Side-chain requirements for an antibody Fv against cyanobacterial Avd

A surface that mixes charged, polar and aromatic groups poses a double problem: a binder has to cover its nonpolar parts while replacing the water it strips from the polar ones. The site studied here, on the diversity-generating retroelement protein Avd from Cyanophyceae, was such a surface, with arginines and glutamines beside tryptophan and tyrosine on helices and adjoining loops. All structures and binding changes described below were predicted by computation, and none was measured.

Target sequence: MPITAELPIIQKTYDLIKWYVPILNRLPKHQRFQLGDRMVFGLYELLEGLILARYQRDKLPQLQRLNSKLDVLRYQTRLLLDFDLLSHQRYQYVGQLINGIGTELGGWIRQQKEKPSVRRQTTAARKSGKTPQLTPEF

Starting Fv: VH: QVQLVQSGAEVKKPGASVKVSCKASGYTSINAFIHWVRQAPGQGLEWMGWISDFDGFTNFAQIFQGRVTLTRDTSISTAYMDLNRLKSDDTAVYYCARDMELKRGQDYDGLEVWGAGTTVTVSS VL: DIQMTQSPSSLSASVGDRVTITCQASQDIKRVLNWYQQQPGKAPKLLIYDASTLHTGVPSRFSGSGSGTDFTFTISSLQPEDIGTYYCQQGGWTSTFGGGTKLEIK

The predicted pose of the binder on its target:
Amino acid sequence: MPITAELPIIQKTYDLIKWYVPILNRLPKHQRFQLGDRMVFGLYELLEGLILARYQRDKLPQLQRLNSKLDVLRYQTRLLLDFDLLSHQRYQYVGQLINGIGTELGGWIRQQKEKPSVRRQTTAARKSGKTPQLTPEF
Amino acid sequence: QVQLVQSGAEVKKPGASVKVSCKASGYTSINAFIHWVRQAPGQGLEWMGWISDFDGFTNFAQIFQGRVTLTRDTSISTAYMDLNRLKSDDTAVYYCARDMELKRGQDYDGLEVWGAGTTVTVSS
Amino acid sequence: DIQMTQSPSSLSASVGDRVTITCQASQDIKRVLNWYQQQPGKAPKLLIYDASTLHTGVPSRFSGSGSGTDFTFTISSLQPEDIGTYYCQQGGWTSTFGGGTKLEIK
Repeated sequence: MPITAELPIIQKTYDLIKWYVPILNRLPKHQRFQLGDRMVFGLYELLEGLILARYQRDKLPQLQRLNSKLDVLRYQTRLLLDFDLLSHQRYQYVGQLINGIGTELGGWIRQQKEKPSVRRQTTAARKSGKTPQLTPEF
Repeated sequence: QVQLVQSGAEVKKPGASVKVSCKASGYTSINAFIHWVRQAPGQGLEWMGWISDFDGFTNFAQIFQGRVTLTRDTSISTAYMDLNRLKSDDTAVYYCARDMELKRGQDYDGLEVWGAGTTVTVSS
Repeated sequence: DIQMTQSPSSLSASVGDRVTITCQASQDIKRVLNWYQQQPGKAPKLLIYDASTLHTGVPSRFSGSGSGTDFTFTISSLQPEDIGTYYCQQGGWTSTFGGGTKLEIK
């Protein structure tokens, strides 16, 4: 089901769910309950949050929260690799899908910080720098 | 269980192009990657590239960049390998292969399923 | 691209012998290494994946070991049906096969 082409980040997140959820649903029972279901829930929250952000006047707090959830997903994805539940090829491939969403999200966040009222909020509120490389790599 | 059925042998002249098909019979996952590997007469295996069934993303060995195009038609479960500007040393058997699918909660990079190969002969 | 150096290029052994083949990667590939057998006129067959795990249906006389850059494939007691060419392959984002080892029975 196509969502809409006007917001690439929403399409990319929808496509990530289509690709990833079937894998997560095929995990072994223990890992599915403990990690897989948590990841599926997080993926749906990401899509929902991006859609809702379109309707918020001050989008920045929501977008920053979603960016943190995307970082959580990166770590959860690395755990799948470390547990031999995801091959190195699929790990790197899904990493590219996640990074594509991250690029779009980062652009949206920068756009929001450059608005006059949002810029004042960002200047007044302490903004954490990103930690050194959170994305697991080979 | 998946079987890969490849198109028949081809004879081409130098400078031409060839398109080899690889049809999956049986269920295949959108998470699958189809690899292409060739073998010249009396030579070893040479990896060419892979394609994602999901979005058609491709990756290639450096020596094939710009000469190989990989595509797929998901409606008929078929991947294609196009090699252009053929030379005599492109004479080889061309295999398609599919990586291992998640098995009992494990997922690894081995090429589990292989087509029978397609012989491409390039001669004047 | 990663280079895979496979040794020896050929070898001849008797039924019952222990056979050892090695592969060396040009950089650390962790355990992302697979072994294949190709019999004359046939497509390659996956024997071992993840450096040491036997693929379904592969006899226990076949084994693999190693990690990082140095990998070893062993046939503990050679059988007549083991004739063919053996290849290592690094997997992952890109892939590279070793040059192959042609195994002949004396």

Binder residues carry the prefix H: or L: for the heavy or light chain, and unprefixed residues belong to Avd. Numbering runs sequentially along each chain, not by an antibody scheme. Each trial was built on, and compared with, the best design so far, called the parent.

In the starting model, the heavy chain supplied most of the interface. H:F33 lay against Q89, R90 and Y93, while H:D99 and H:D107 formed salt bridges with R90. H:N31 and H:F54 reached the helix bearing W19, and L:W93 rested on Q92, Y93 and Q96.

In the first trial, H:F33I + L:G92D sharply lowered predicted affinity relative to the parent. H:F33, in CDR-H1, had packed against Q89, R90 and Y93, whereas L:G92, in CDR-L3, had only grazed Q89 and Q92. The variant could not be placed reliably on the target, so its contacts were unknown. Exchanging a flat ring for a branched chain may have spoiled the packing, but the added charge on the light chain could also have been responsible.

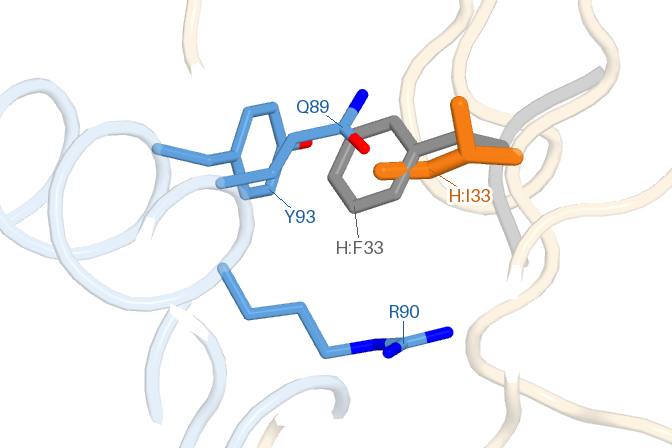
H:F33I laid onto the parent's pose near Q89, R90 and Y93, with the old side chain in gray, the new one in orange and target residues in blue. In every panel, a dashed line is a polar contact in that particular model; the text counts only contacts that most of the models share.

Following L:W93F, the complex showed essentially unchanged predicted binding. The smaller CDR-L3 ring kept the packing on Q92 and Q96 and the backbone hydrogen bond to Q92, but no longer reached Y93. Elsewhere, H:D109 lost its hydrogen bond to S87. The full indole therefore appeared dispensable, although without a gain the parent was retained.

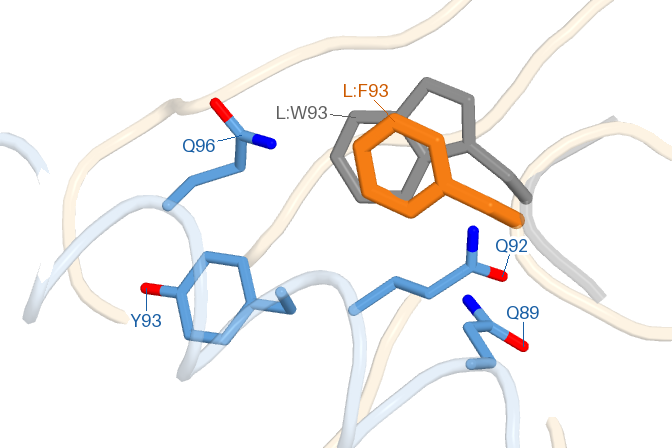
L:W93F beside Q89, Q92, Y93 and Q96.

H:L102I made predicted binding no different. The leucine in CDR-H3 had packed on R26; its isomer packed on I23 and R90 instead and hydrogen-bonded to R26 through its backbone. H:G105 also gained a main-chain hydrogen bond with R26. Moving the branch point thus redistributed the contacts without evident benefit, and the mutation was not kept.

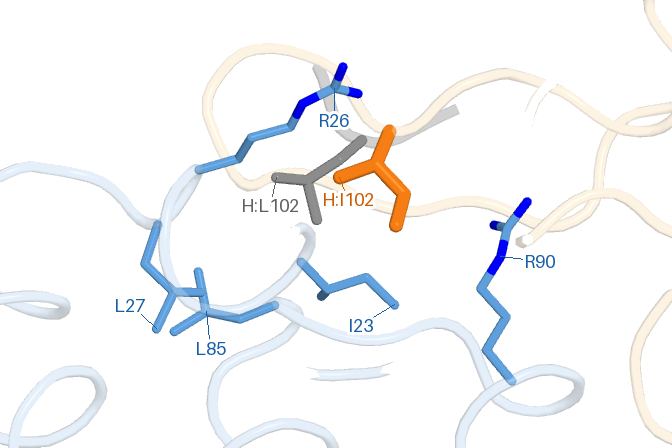
H:L102I among I23, R26, L27, L85 and R90.

The computed outcome for H:A32W, set against the parent, was a wash. Despite its bulk, the tryptophan only brushed R90, as the CDR-H1 alanine had. H:D109 gained a hydrogen bond to the H88 backbone, while H:D55 lost its packing on Y93, H:L102 its packing on R26, and H:M100 its backbone hydrogen bond to R90. The position seemed to offer room but little access to the target.

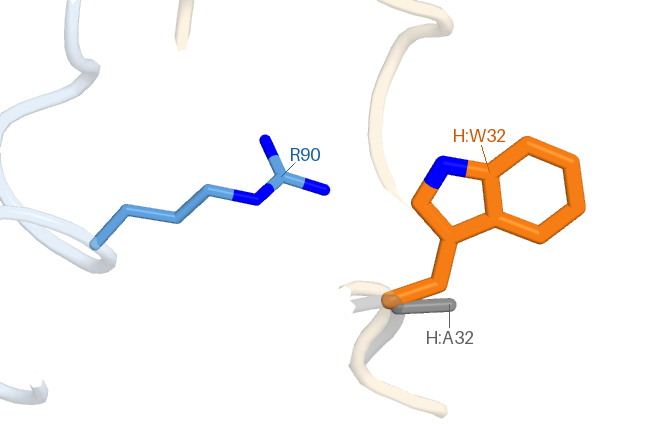
H:A32W near R90.

With the parent as the baseline, H:H35S + H:W50Q lowered predicted affinity. Both residues had engaged Q89, the CDR-H1 histidine by a hydrogen bond and the CDR-H2 tryptophan by packing. The short serine made no lasting contact, although the new glutamine both packed on Q89 and hydrogen-bonded to it. H:F57 gained packing on Q96, but H:F33 lost R90 and L:W93 lost Q96. The two rings may have shaped the surface around Q89 in a way that smaller polar groups could not; their separate contributions were unresolved.

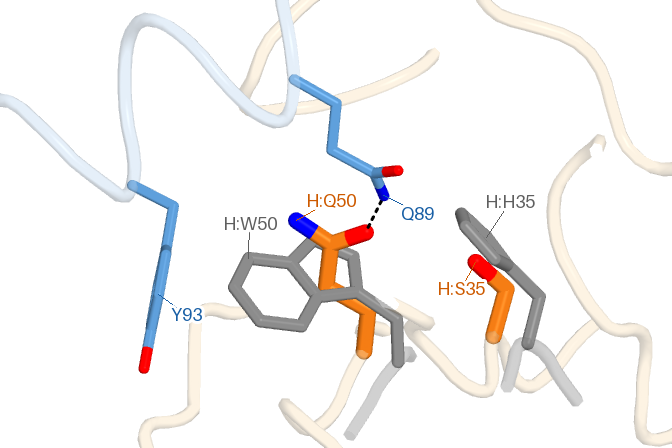
H:H35S + H:W50Q beside Q89 and Y93.

Following H:N31Y + H:F33Y, the complex showed severely impaired predicted binding. In the parent, H:N31 of CDR-H1 had packed on W19 and I23, hydrogen-bonded to the W19 backbone and used its own backbone to bond to R90. No dependable pose emerged for the variant. Both mutations enlarged side chains already in contact with Avd, so crowding was plausible, but this trial could not locate it.

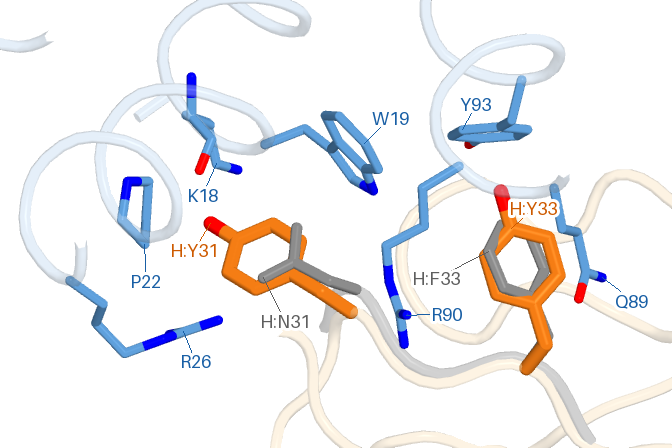
H:N31Y + H:F33Y laid onto the parent's pose near W19, P22, R26, Q89, R90 and Y93.

H:F33Y alone made predicted binding far weaker, again leaving the pose uncertain. One added hydroxyl was therefore enough to account for the preceding loss, and the effect of H:N31Y remained unknown. The phenyl ring probably fitted so closely against Q89, R90 and Y93 that a hydroxyl either clashed or was buried without a partner.

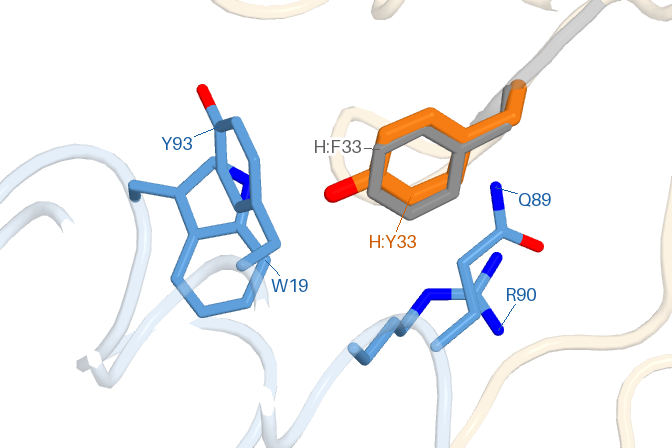
H:F33Y laid onto the parent's pose near W19, Q89, R90 and Y93.

For H:S52N + H:Y108R, the predicted outcome relative to the parent was a loss. The asparagine in CDR-H2 preserved the serine's hydrogen bond and packing with Y93. In CDR-H3, the tyrosine had skimmed D84 and S87, and the arginine skimmed S87 and R90. The hydrogen bonds from the H:M100 backbone to R90 and from H:D109 to S87 disappeared. A positive charge near R90 could have been unfavorable, although neither mutation was tested alone.

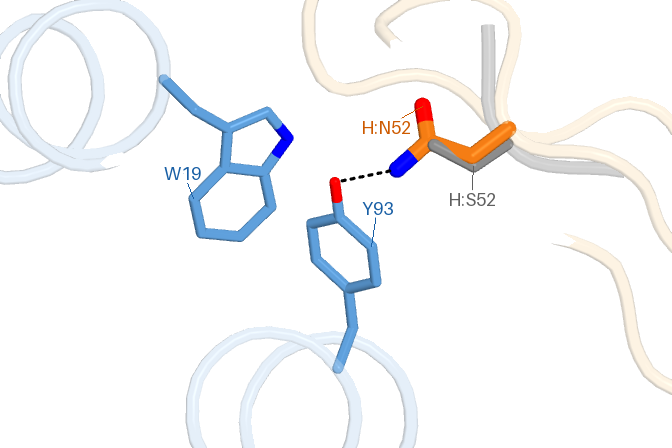
H:S52N beside W19 and Y93.

H:S52L kept predicted affinity at about the parent's level and was not adopted. Leucine still packed on Y93, but its side chain could not form the serine's hydrogen bond. H:N31 moved its hydrogen bond from the backbone of W19 to the side chain and stopped packing there, and H:L102 lost its packing on R26. The bond from H:S52 to Y93 appeared replaceable, perhaps by the larger nonpolar surface.

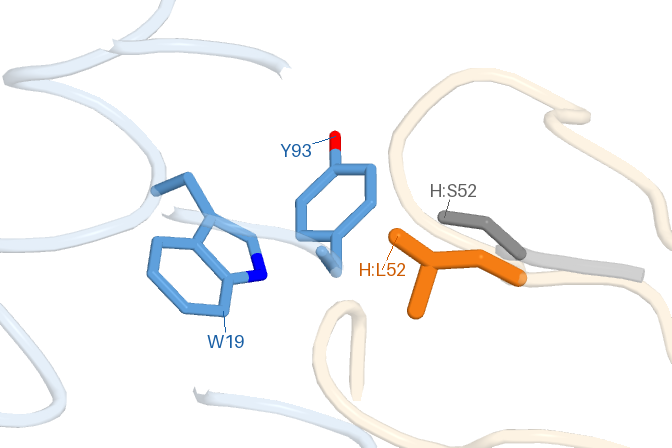
H:S52L beside W19 and Y93.

Following H:N31Q + H:L102I, the complex showed improved predicted binding, and this variant became the parent. Glutamine, longer by one methylene, retained the asparagine's hydrogen bonds and its packing on W19 and I23, and also packed on R90. Isoleucine again left R26 for I23 and R90. Together they may have better covered the nonpolar surface of I23 and the R90 side chain. Because H:L102I alone had been neutral, the gain presumably required the glutamine, but whether glutamine would have sufficed was not tested.

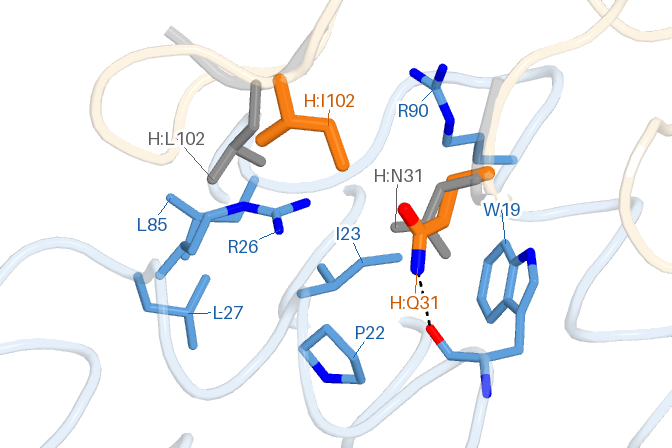
H:N31Q + H:L102I among W19, P22, I23, R26 and R90.

H:A32D + H:F33S made predicted binding much weaker than that of the new parent. The alanine had scarcely met R90, while the phenylalanine had packed on Q89, R90 and Y93, and no trustworthy pose remained without them. Serine probably left a cavity where the ring had been. Any attraction between the aspartate and R90 did not rescue the variant, and the aspartate may have carried a cost of its own.

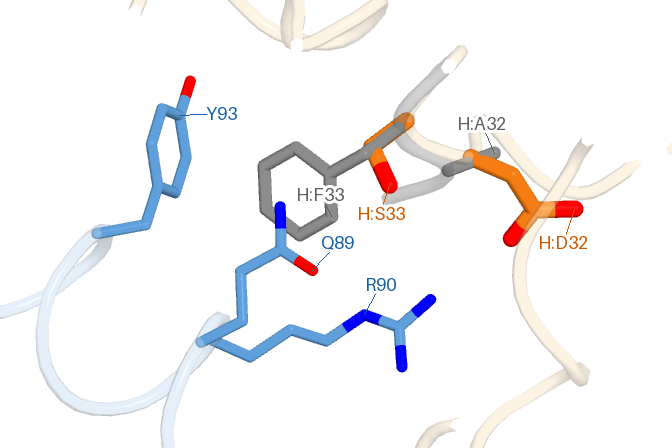
H:A32D + H:F33S laid onto the parent's pose near Q89, R90 and Y93.

The modelled outcome for H:F33R, compared with the parent, was a large loss. Once more, the packing on Q89, R90 and Y93 gave way to an undefined binding mode. Arginine can stack against aromatic rings, but here it would have brought a positive charge close to R90. Taken with the tyrosine, isoleucine and serine variants, this suggested a space closely matched to a flat, nonpolar ring.

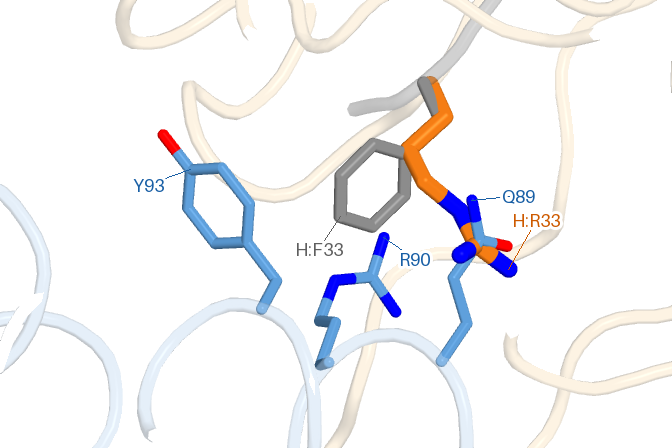
H:F33R laid onto the parent's pose near Q89, R90 and Y93.

With the parent as the baseline, H:F57K raised predicted affinity and was carried forward. The CDR-H2 phenylalanine had made only glancing contact with Y93 and Q96. Lysine packed on Y93 and hydrogen-bonded to Q96, probably because its flexible hydrocarbon chain could lie along the ring while its amino group reached the amide. Farther away, H:D109 gained packing on S87 and H88 and a hydrogen bond to H88. The improvement came even though H:Q31 lost its packing on R90 and H:D107 lost a hydrogen bond to S87.

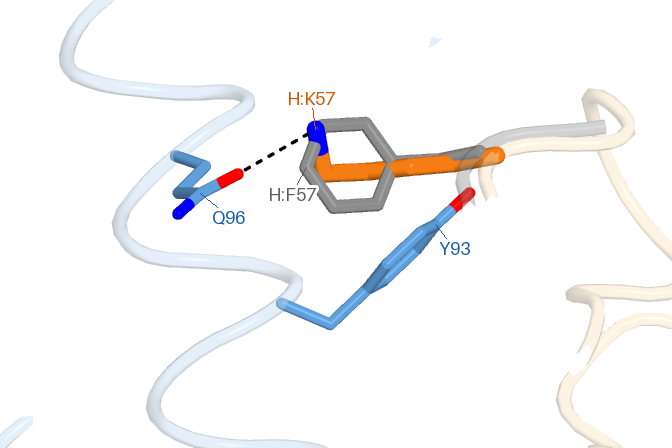
H:F57K beside Y93 and Q96.

Following L:W93F on this updated parent, the complex showed predicted binding that was about unchanged. This time phenylalanine reproduced the tryptophan's packing on Q92, Y93 and Q96, although H:D109 lost its hydrogen bond to H88. Either ring had now served in two backgrounds, and tryptophan stayed in place.

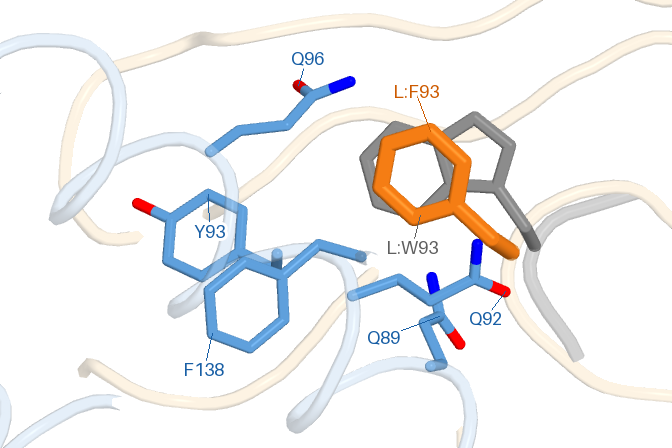
L:W93F beside Q89, Q92, Y93, Q96 and F138.

H:D107T made predicted binding weaker. The CDR-H3 aspartate had formed a salt bridge with R90, packed on L86, S87 and R90, and made main-chain hydrogen bonds with D84 and S87. Threonine still hydrogen-bonded to S87 and packed on R90, but gave up the salt bridge, the main-chain pairing and the other packing. H:M100 and H:I102 also lost their contacts with R90, and H:Y108 its packing on D84. New contacts from H:Q106 to L85 and from H:D109 to S87 and Q89 did not compensate. The carboxylate probably both balanced the charge of R90 and held CDR-H3 against the target loop.

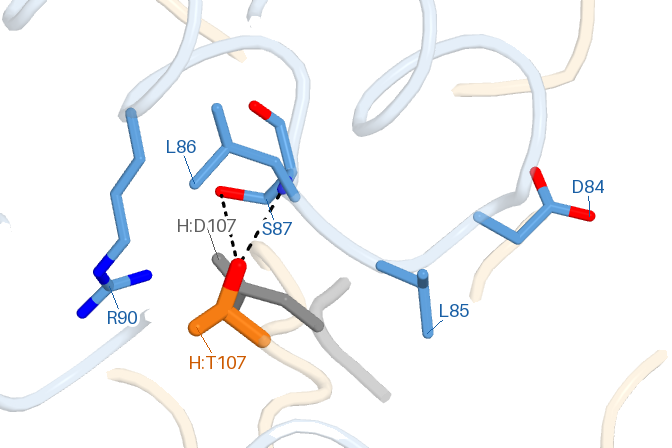
H:D107T beside D84, L85, L86, S87 and R90.

The best design overall carried H:N31Q + H:F57K + H:L102I. It was predicted to bind far better than the starting Fv, and its interface was modelled with confidence.

Final Fv: VH: QVQLVQSGAEVKKPGASVKVSCKASGYTSIQAFIHWVRQAPGQGLEWMGWISDFDGKTNFAQIFQGRVTLTRDTSISTAYMDLNRLKSDDTAVYYCARDMEIKRGQDYDGLEVWGAGTTVTVSS VL: DIQMTQSPSSLSASVGDRVTITCQASQDIKRVLNWYQQQPGKAPKLLIYDASTLHTGVPSRFSGSGSGTDFTFTISSLQPEDIGTYYCQQGGWTSTFGGGTKLEIK

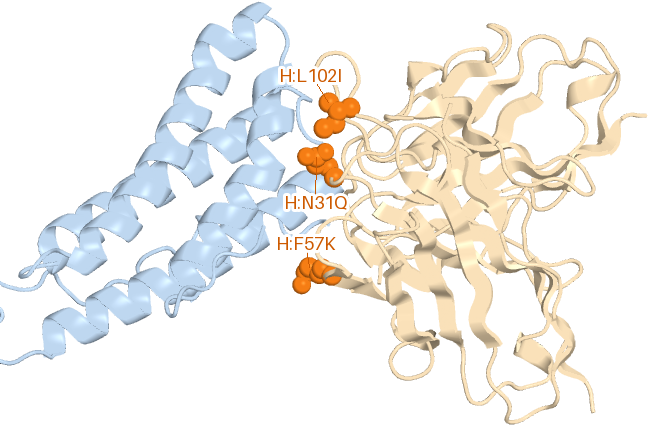
The whole final complex, with Avd in pale blue, the Fv in pale orange and the side chains of H:N31Q + H:F57K + H:L102I as orange spheres.

Taken together, the predictions favored an interface centered on Q89, R90 and Y93, with phenylalanine at position H:33 packed against them. R90 was best served by acidic partners, with H:D107 supported by direct substitution and H:D99 by its modelled salt bridge alone. Histidine at H:35 and tryptophan at H:50 were preferred as a pair around Q89. Toward the edges, the models favored glutamine at H:31 together with isoleucine at H:102 over W19, I23 and R90, and lysine at H:57 to span Y93 and Q96. There was latitude for tryptophan at H:32, leucine at H:52 and phenylalanine at L:93, without predicted benefit. The changes to avoid were replacing H:F33, even with tyrosine, removing the charge of H:D107, and making the paired mutations H:H35S + H:W50Q or H:S52N + H:Y108R.